The target was a Sel1 repeat family protein from Collimonas.

Target sequence: MAADGGDGGANFVLGSMYEQGIEVDKDLTKAALWYSKGAELGFFMCQYNLSLLYTSGFGVPQDLVEAYKWAELAANSGPPDATTLRDFLKPRLSEVQRAKAERLVSDWQATHQKRKWQQL

Starting minibinder sequence: MSLEELERRVREVIEEAERRGVPPSLTDVHSAIFPYAADNPLTEEAEEAIREYFEELREHGLDVDAEEFLRALRRIKRQ

Here is the predicted structure of the unmutated complex.
Amino acid sequence: MAADGGDGGANFVLGSMYEQGIEVDKDLTKAALWYSKGAELGFFMCQYNLSLLYTSGFGVPQDLVEAYKWAELAANSGPPDATTLRDFLKPRLSEVQRAKAERLVSDWQATHQKRKWQQL
Amino acid sequence: MSLEELERRVREVIEEAERRGVPPSLTDVHSAIFPYAADNPLTEEAEEAIREYFEELREHGLDVDAEEFLRALRRIKRQ
């Protein structure tokens, strides 16, 4: 099955395959890249998994600003665990980091507001 | 969340992976553990339990170092 950057479900599947080493050698860096593609398309499972990787620094360097951004976006449509992760992260960001993450969320939403199915 | 509930959540990750015939997912394990870490301090008892969970996860094909995971959790909770 071929995947491209325009299919969040395929991006999630490829990310999961690299994360678990299914039919490919395990590669957390590639898993994060595929999840990032799906996250940009608004697919909450990719957004949530990407936030987890940024939180712990597996496959990508730990980055709580990026973790908070993607957890916040995932919480809009995703499972309660995304809200739990966001709330866990929020007090661990400095005031400057929170402002940056909120700006990144706002920028992402402004770019994607015409893709209503991703907002639902 | 208690340590007993944490164990139940991690066991569910393992059982789901077995049902699907694949290794446990690192992100599913993260998802199982973070709510516990959010509600509780990381005591020596909790850290030892997590090490034991990662030993079992490795037997099922998730080759992630427990100490690397615990260092990440400690780093986050110190912030």

Every structure and binding effect described here was predicted by computation, not measured.

The first round made the replacement R75Q in the binder's fourth helix, where arginine lay against target Q62 and hydrogen-bonded to it. Following R75Q, the complex was predicted to be about equally stable. Glutamine kept the hydrogen bond, suggesting that the positive charge was dispensable. The starting design remained the baseline.

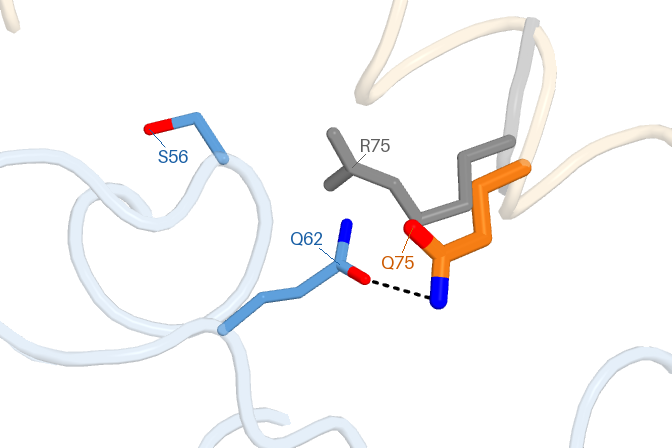
R75Q beside target S56 and Q62, with the old side chain gray, the new one orange and target residues blue. In every panel, a dashed line is a polar contact in that particular model; the discussion ignores those that don't recur across predictions.

S31V altered a serine in the binder's second helix that touched target Y48 and hydrogen-bonded to both Y48 and D81. When it was modeled, the complex was greatly destabilized. Valine still touched Y48 but made neither bond, so the missing hydroxyl was a likely cause.

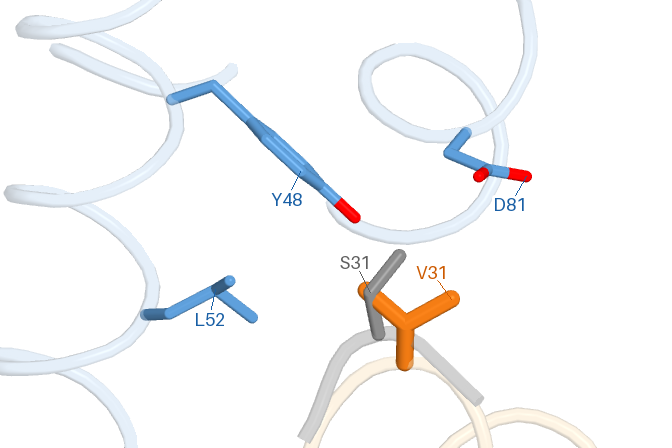
S31V with target Y48, L52 and D81.

S31I put a larger hydrophobic residue in place of the same serine. Carrying it, the modeled complex appeared far less stable than the baseline. Both hydrogen bonds vanished again, along with the salt bridge from binder R9 to target D81. Extra hydrocarbon apparently could not substitute for polar pairing.

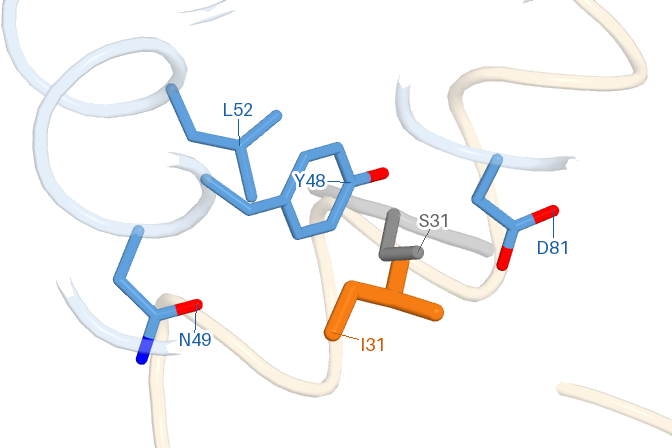
S31I with target Y48, N49, L52 and D81.

The next round combined E68R and A72T in the fourth helix, where glutamate rested on target F58 and alanine on target S56. Against the target, the pair made for a far worse predicted binder. The variant could not be placed reliably, leaving no contacts to explain the loss, and neither replacement could be blamed alone.

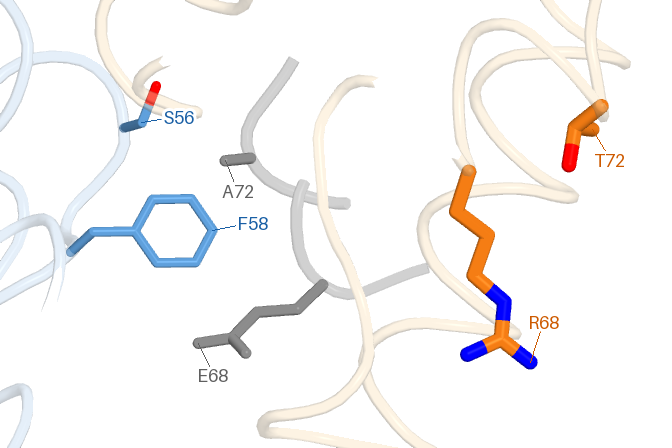
E68R and A72T laid onto the baseline's pose, near target S56 and F58.

P23G changed a binder loop residue that met target Q20 through a backbone hydrogen bond. With P23G, the binder's predicted hold loosened. The bond survived, so the contacts offered no explanation, although proline's rigid ring may have helped shape the loop.

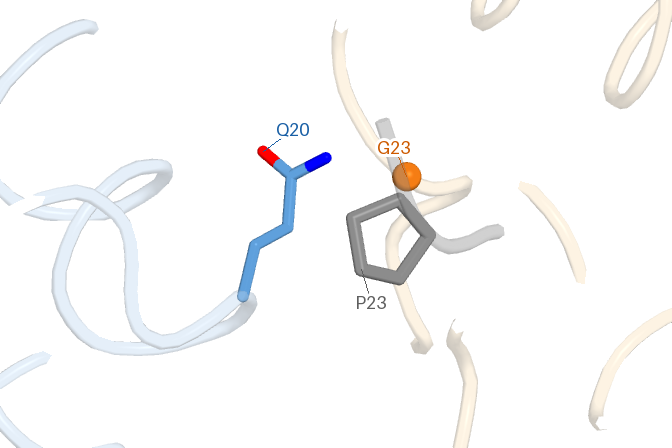
P23G beside target Q20.

E68W exchanged the glutamate lying on target F58 for a bulky aromatic residue. Following this replacement, the computed complex was much less stable. Tryptophan found no lasting partner, and the binder shifted, gaining a salt bridge from its E47 to target R92 but losing the one from its R9 to target D81. The indole may have been difficult to accommodate in the original arrangement.

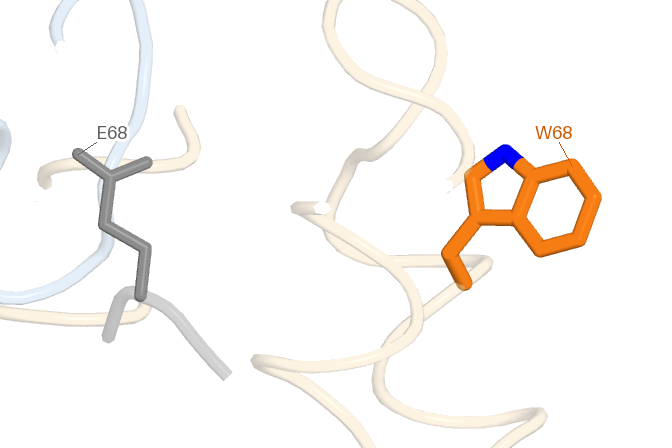
E68W, with the old binder laid onto the new pose and no target residue near enough to draw.

H30S shortened a second-helix side chain that leaned on target L52. When it was modeled, the complex was essentially unaffected in stability. Serine only grazed L52, which suggested that histidine had contributed little there. The replacement was not kept.

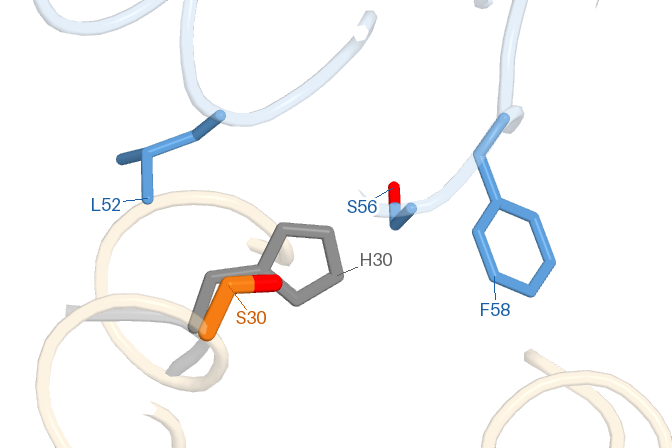
H30S with target L52, S56 and F58.

S31D introduced a negative charge at the serine that linked target Y48 and D81. Carrying it, the predicted complex appeared much less stable than the baseline. Aspartate still hydrogen-bonded to Y48, but its carboxylate sat close to that of D81, probably turning an attraction into a repulsion.

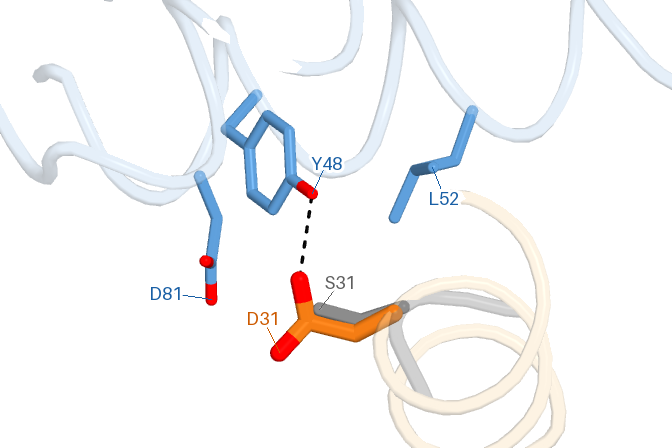
S31D with target Y48, L52 and D81.

L26A trimmed a second-helix leucine nestled against target E19, L28 and F58. This made for a worse predicted binder. Alanine preserved a backbone hydrogen bond to E19 but gave up the packing, presumably because a methyl group could not reach across the largely hydrophobic patch.

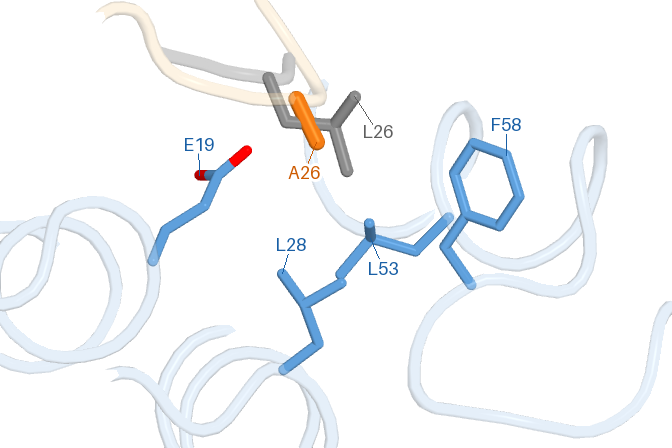
L26A with target E19, L28, L53 and F58.

V64E placed an acid in a binder loop, where valine touched target F58. With V64E, the binder's predicted hold tightened. Glutamate still lay against F58, while neighboring binder D63 lost its backbone hydrogen bond to target K26. These contacts did not readily explain the gain, though attraction between the new carboxylate and that lysine may have helped. This variant became the baseline.

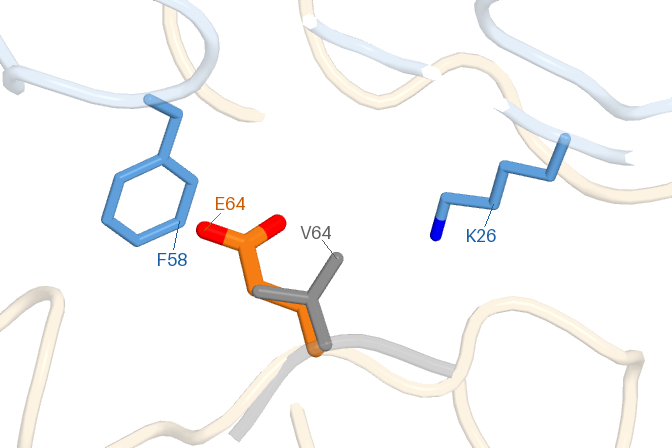
V64E near target K26 and F58.

The following round paired S25L with A38V. The loop serine hydrogen-bonded to target E19 and touched Q20, while the second-helix alanine met target F88. Following both replacements, the complex was predicted to be far less stable. Leucine lay against target S16, E19 and Q20 without the hydrogen bond, and valine made no persistent contact. Binder S31 also lost its bond to target D81. The added bulk probably disturbed the seating of the second helix, but either replacement could have been responsible.

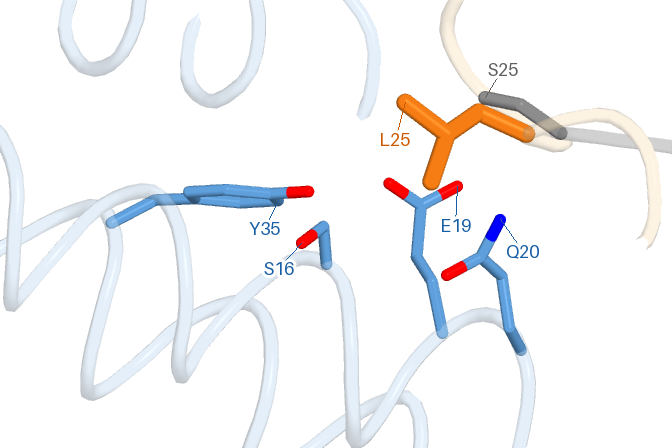
S25L with target S16, E19, Q20 and Y35.

F34Y and A72R were then made together. In the baseline, the second-helix phenylalanine covered target L52, T55, S56 and L85, and the fourth-helix alanine touched target S56 and had a backbone hydrogen bond to Q62. When the pair was modeled, the complex was stabilized. Tyrosine sat among target L52, T55, L85 and F88, while arginine reached target F58 and hydrogen-bonded to the backbone of S56 and G57. Arginine's long, donor-rich side chain plausibly suited that backbone, though the two contributions could not be separated. Both joined V64E in the baseline.

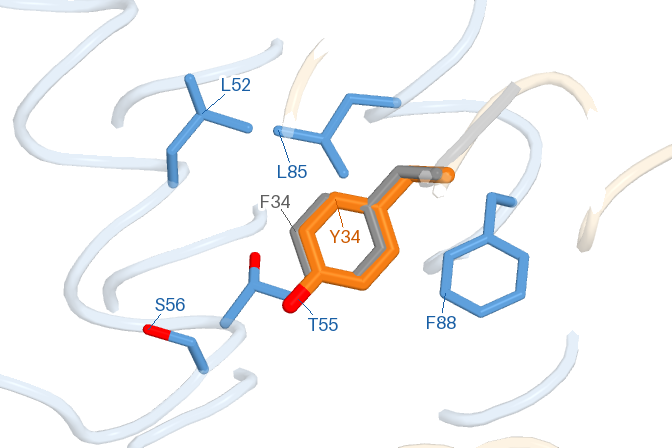
F34Y with target L52, T55, S56, L85 and F88.

P23V revisited the loop proline and its backbone hydrogen bond to target Q20. Carrying valine, the modeled complex appeared less stable than the baseline. Valine actually added packing and a further backbone bond with Q20, so contacts did not account for the result. As with glycine, losing proline's conformational restraint was a possible cause.

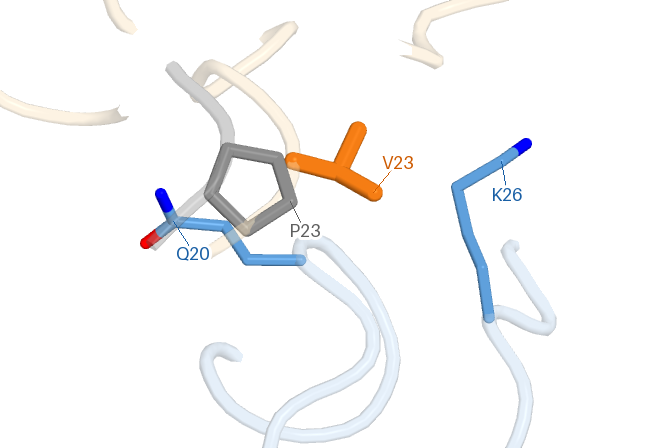
P23V near target Q20 and K26.

H30L replaced the second-helix histidine, which by now rested against target F58. Against the target, it made for a better predicted binder. Leucine spanned target L52, S56 and F58. Elsewhere, binder Y34 gained a hydrogen bond to the backbone of target S56, and binder E64 formed a salt bridge with target K26. A nonpolar side chain probably filled this mostly hydrophobic site better than either histidine or serine. H30L was carried into the baseline.

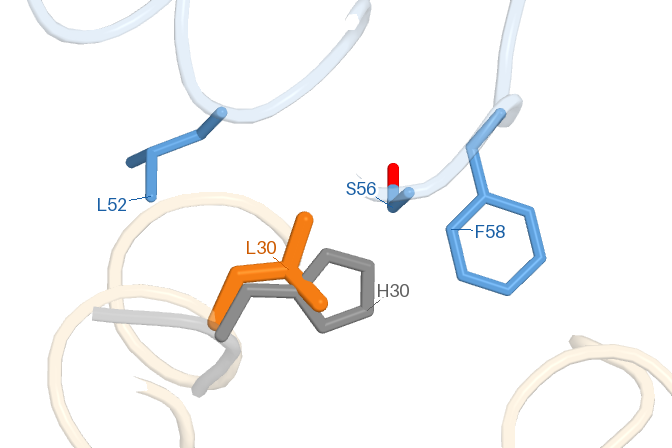
H30L with target L52, S56 and F58.

V22L lengthened a binder loop residue in contact with target I22. With V22L, the predicted hold was practically unchanged. Leucine met the same isoleucine, and its extra carbon seemed to add nothing useful, so the baseline kept valine.

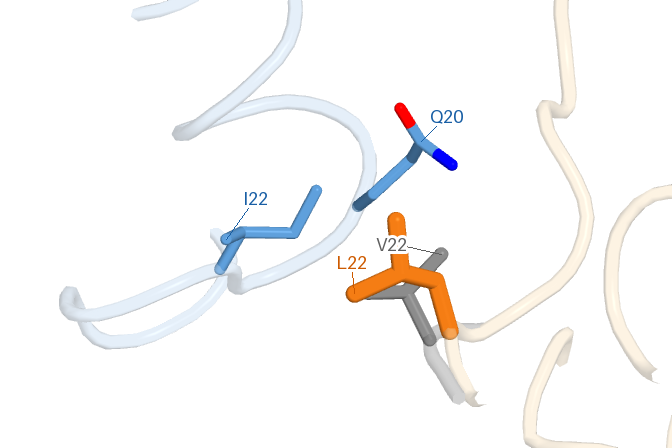
V22L beside target Q20 and I22.

K77M removed the charge from a fourth-helix residue that lay on target F88, close to the likewise positive target R92. Following K77M, the computed complex was about equally stable. Methionine maintained the F88 contact, so any repulsion it relieved had probably been minor. The baseline stood.

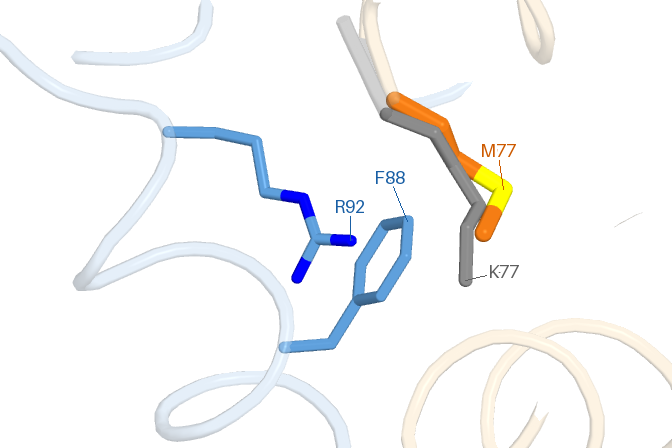
K77M near target F88 and R92.

The best design overall carried H30L, F34Y, V64E and A72R. It was predicted to bind far better than the starting design, with a confidently modeled interface.

Final sequence: MSLEELERRVREVIEEAERRGVPPSLTDVLSAIYPYAADNPLTEEAEEAIREYFEELREHGLDEDAEEFLRRLRRIKRQ

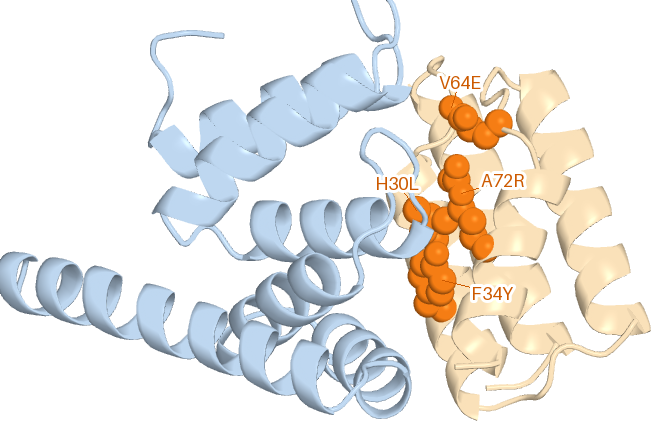
The final complex, with the target pale blue, the binder pale orange and the side chains that differ from the start as orange spheres.

Taken together, the predictions favored a binder that covered the target's hydrophobic surface around L28, L52, F58, L85 and F88, using leucines at binder positions 26 and 30 and an aromatic ring at 34. Around that core, they favored matched polar partners: serine at 31 for target Y48 and D81, glutamate at 64 near target K26, and arginine at 72, tested only together with Y34, for the target backbone at S56 and G57. The best model also retained binder R9 opposite target D81, and hydrogen bonds from binder S25, L26 and T27 to target E19.

Binder positions 22, 75 and 77 tolerated the replacements tried without predicted benefit. The predictions disfavored branched hydrophobic or acidic residues at 31, shortening the leucine at 26, giving up the proline at 23 and placing tryptophan at 68, as well as the pairs S25L with A38V and E68R with A72T.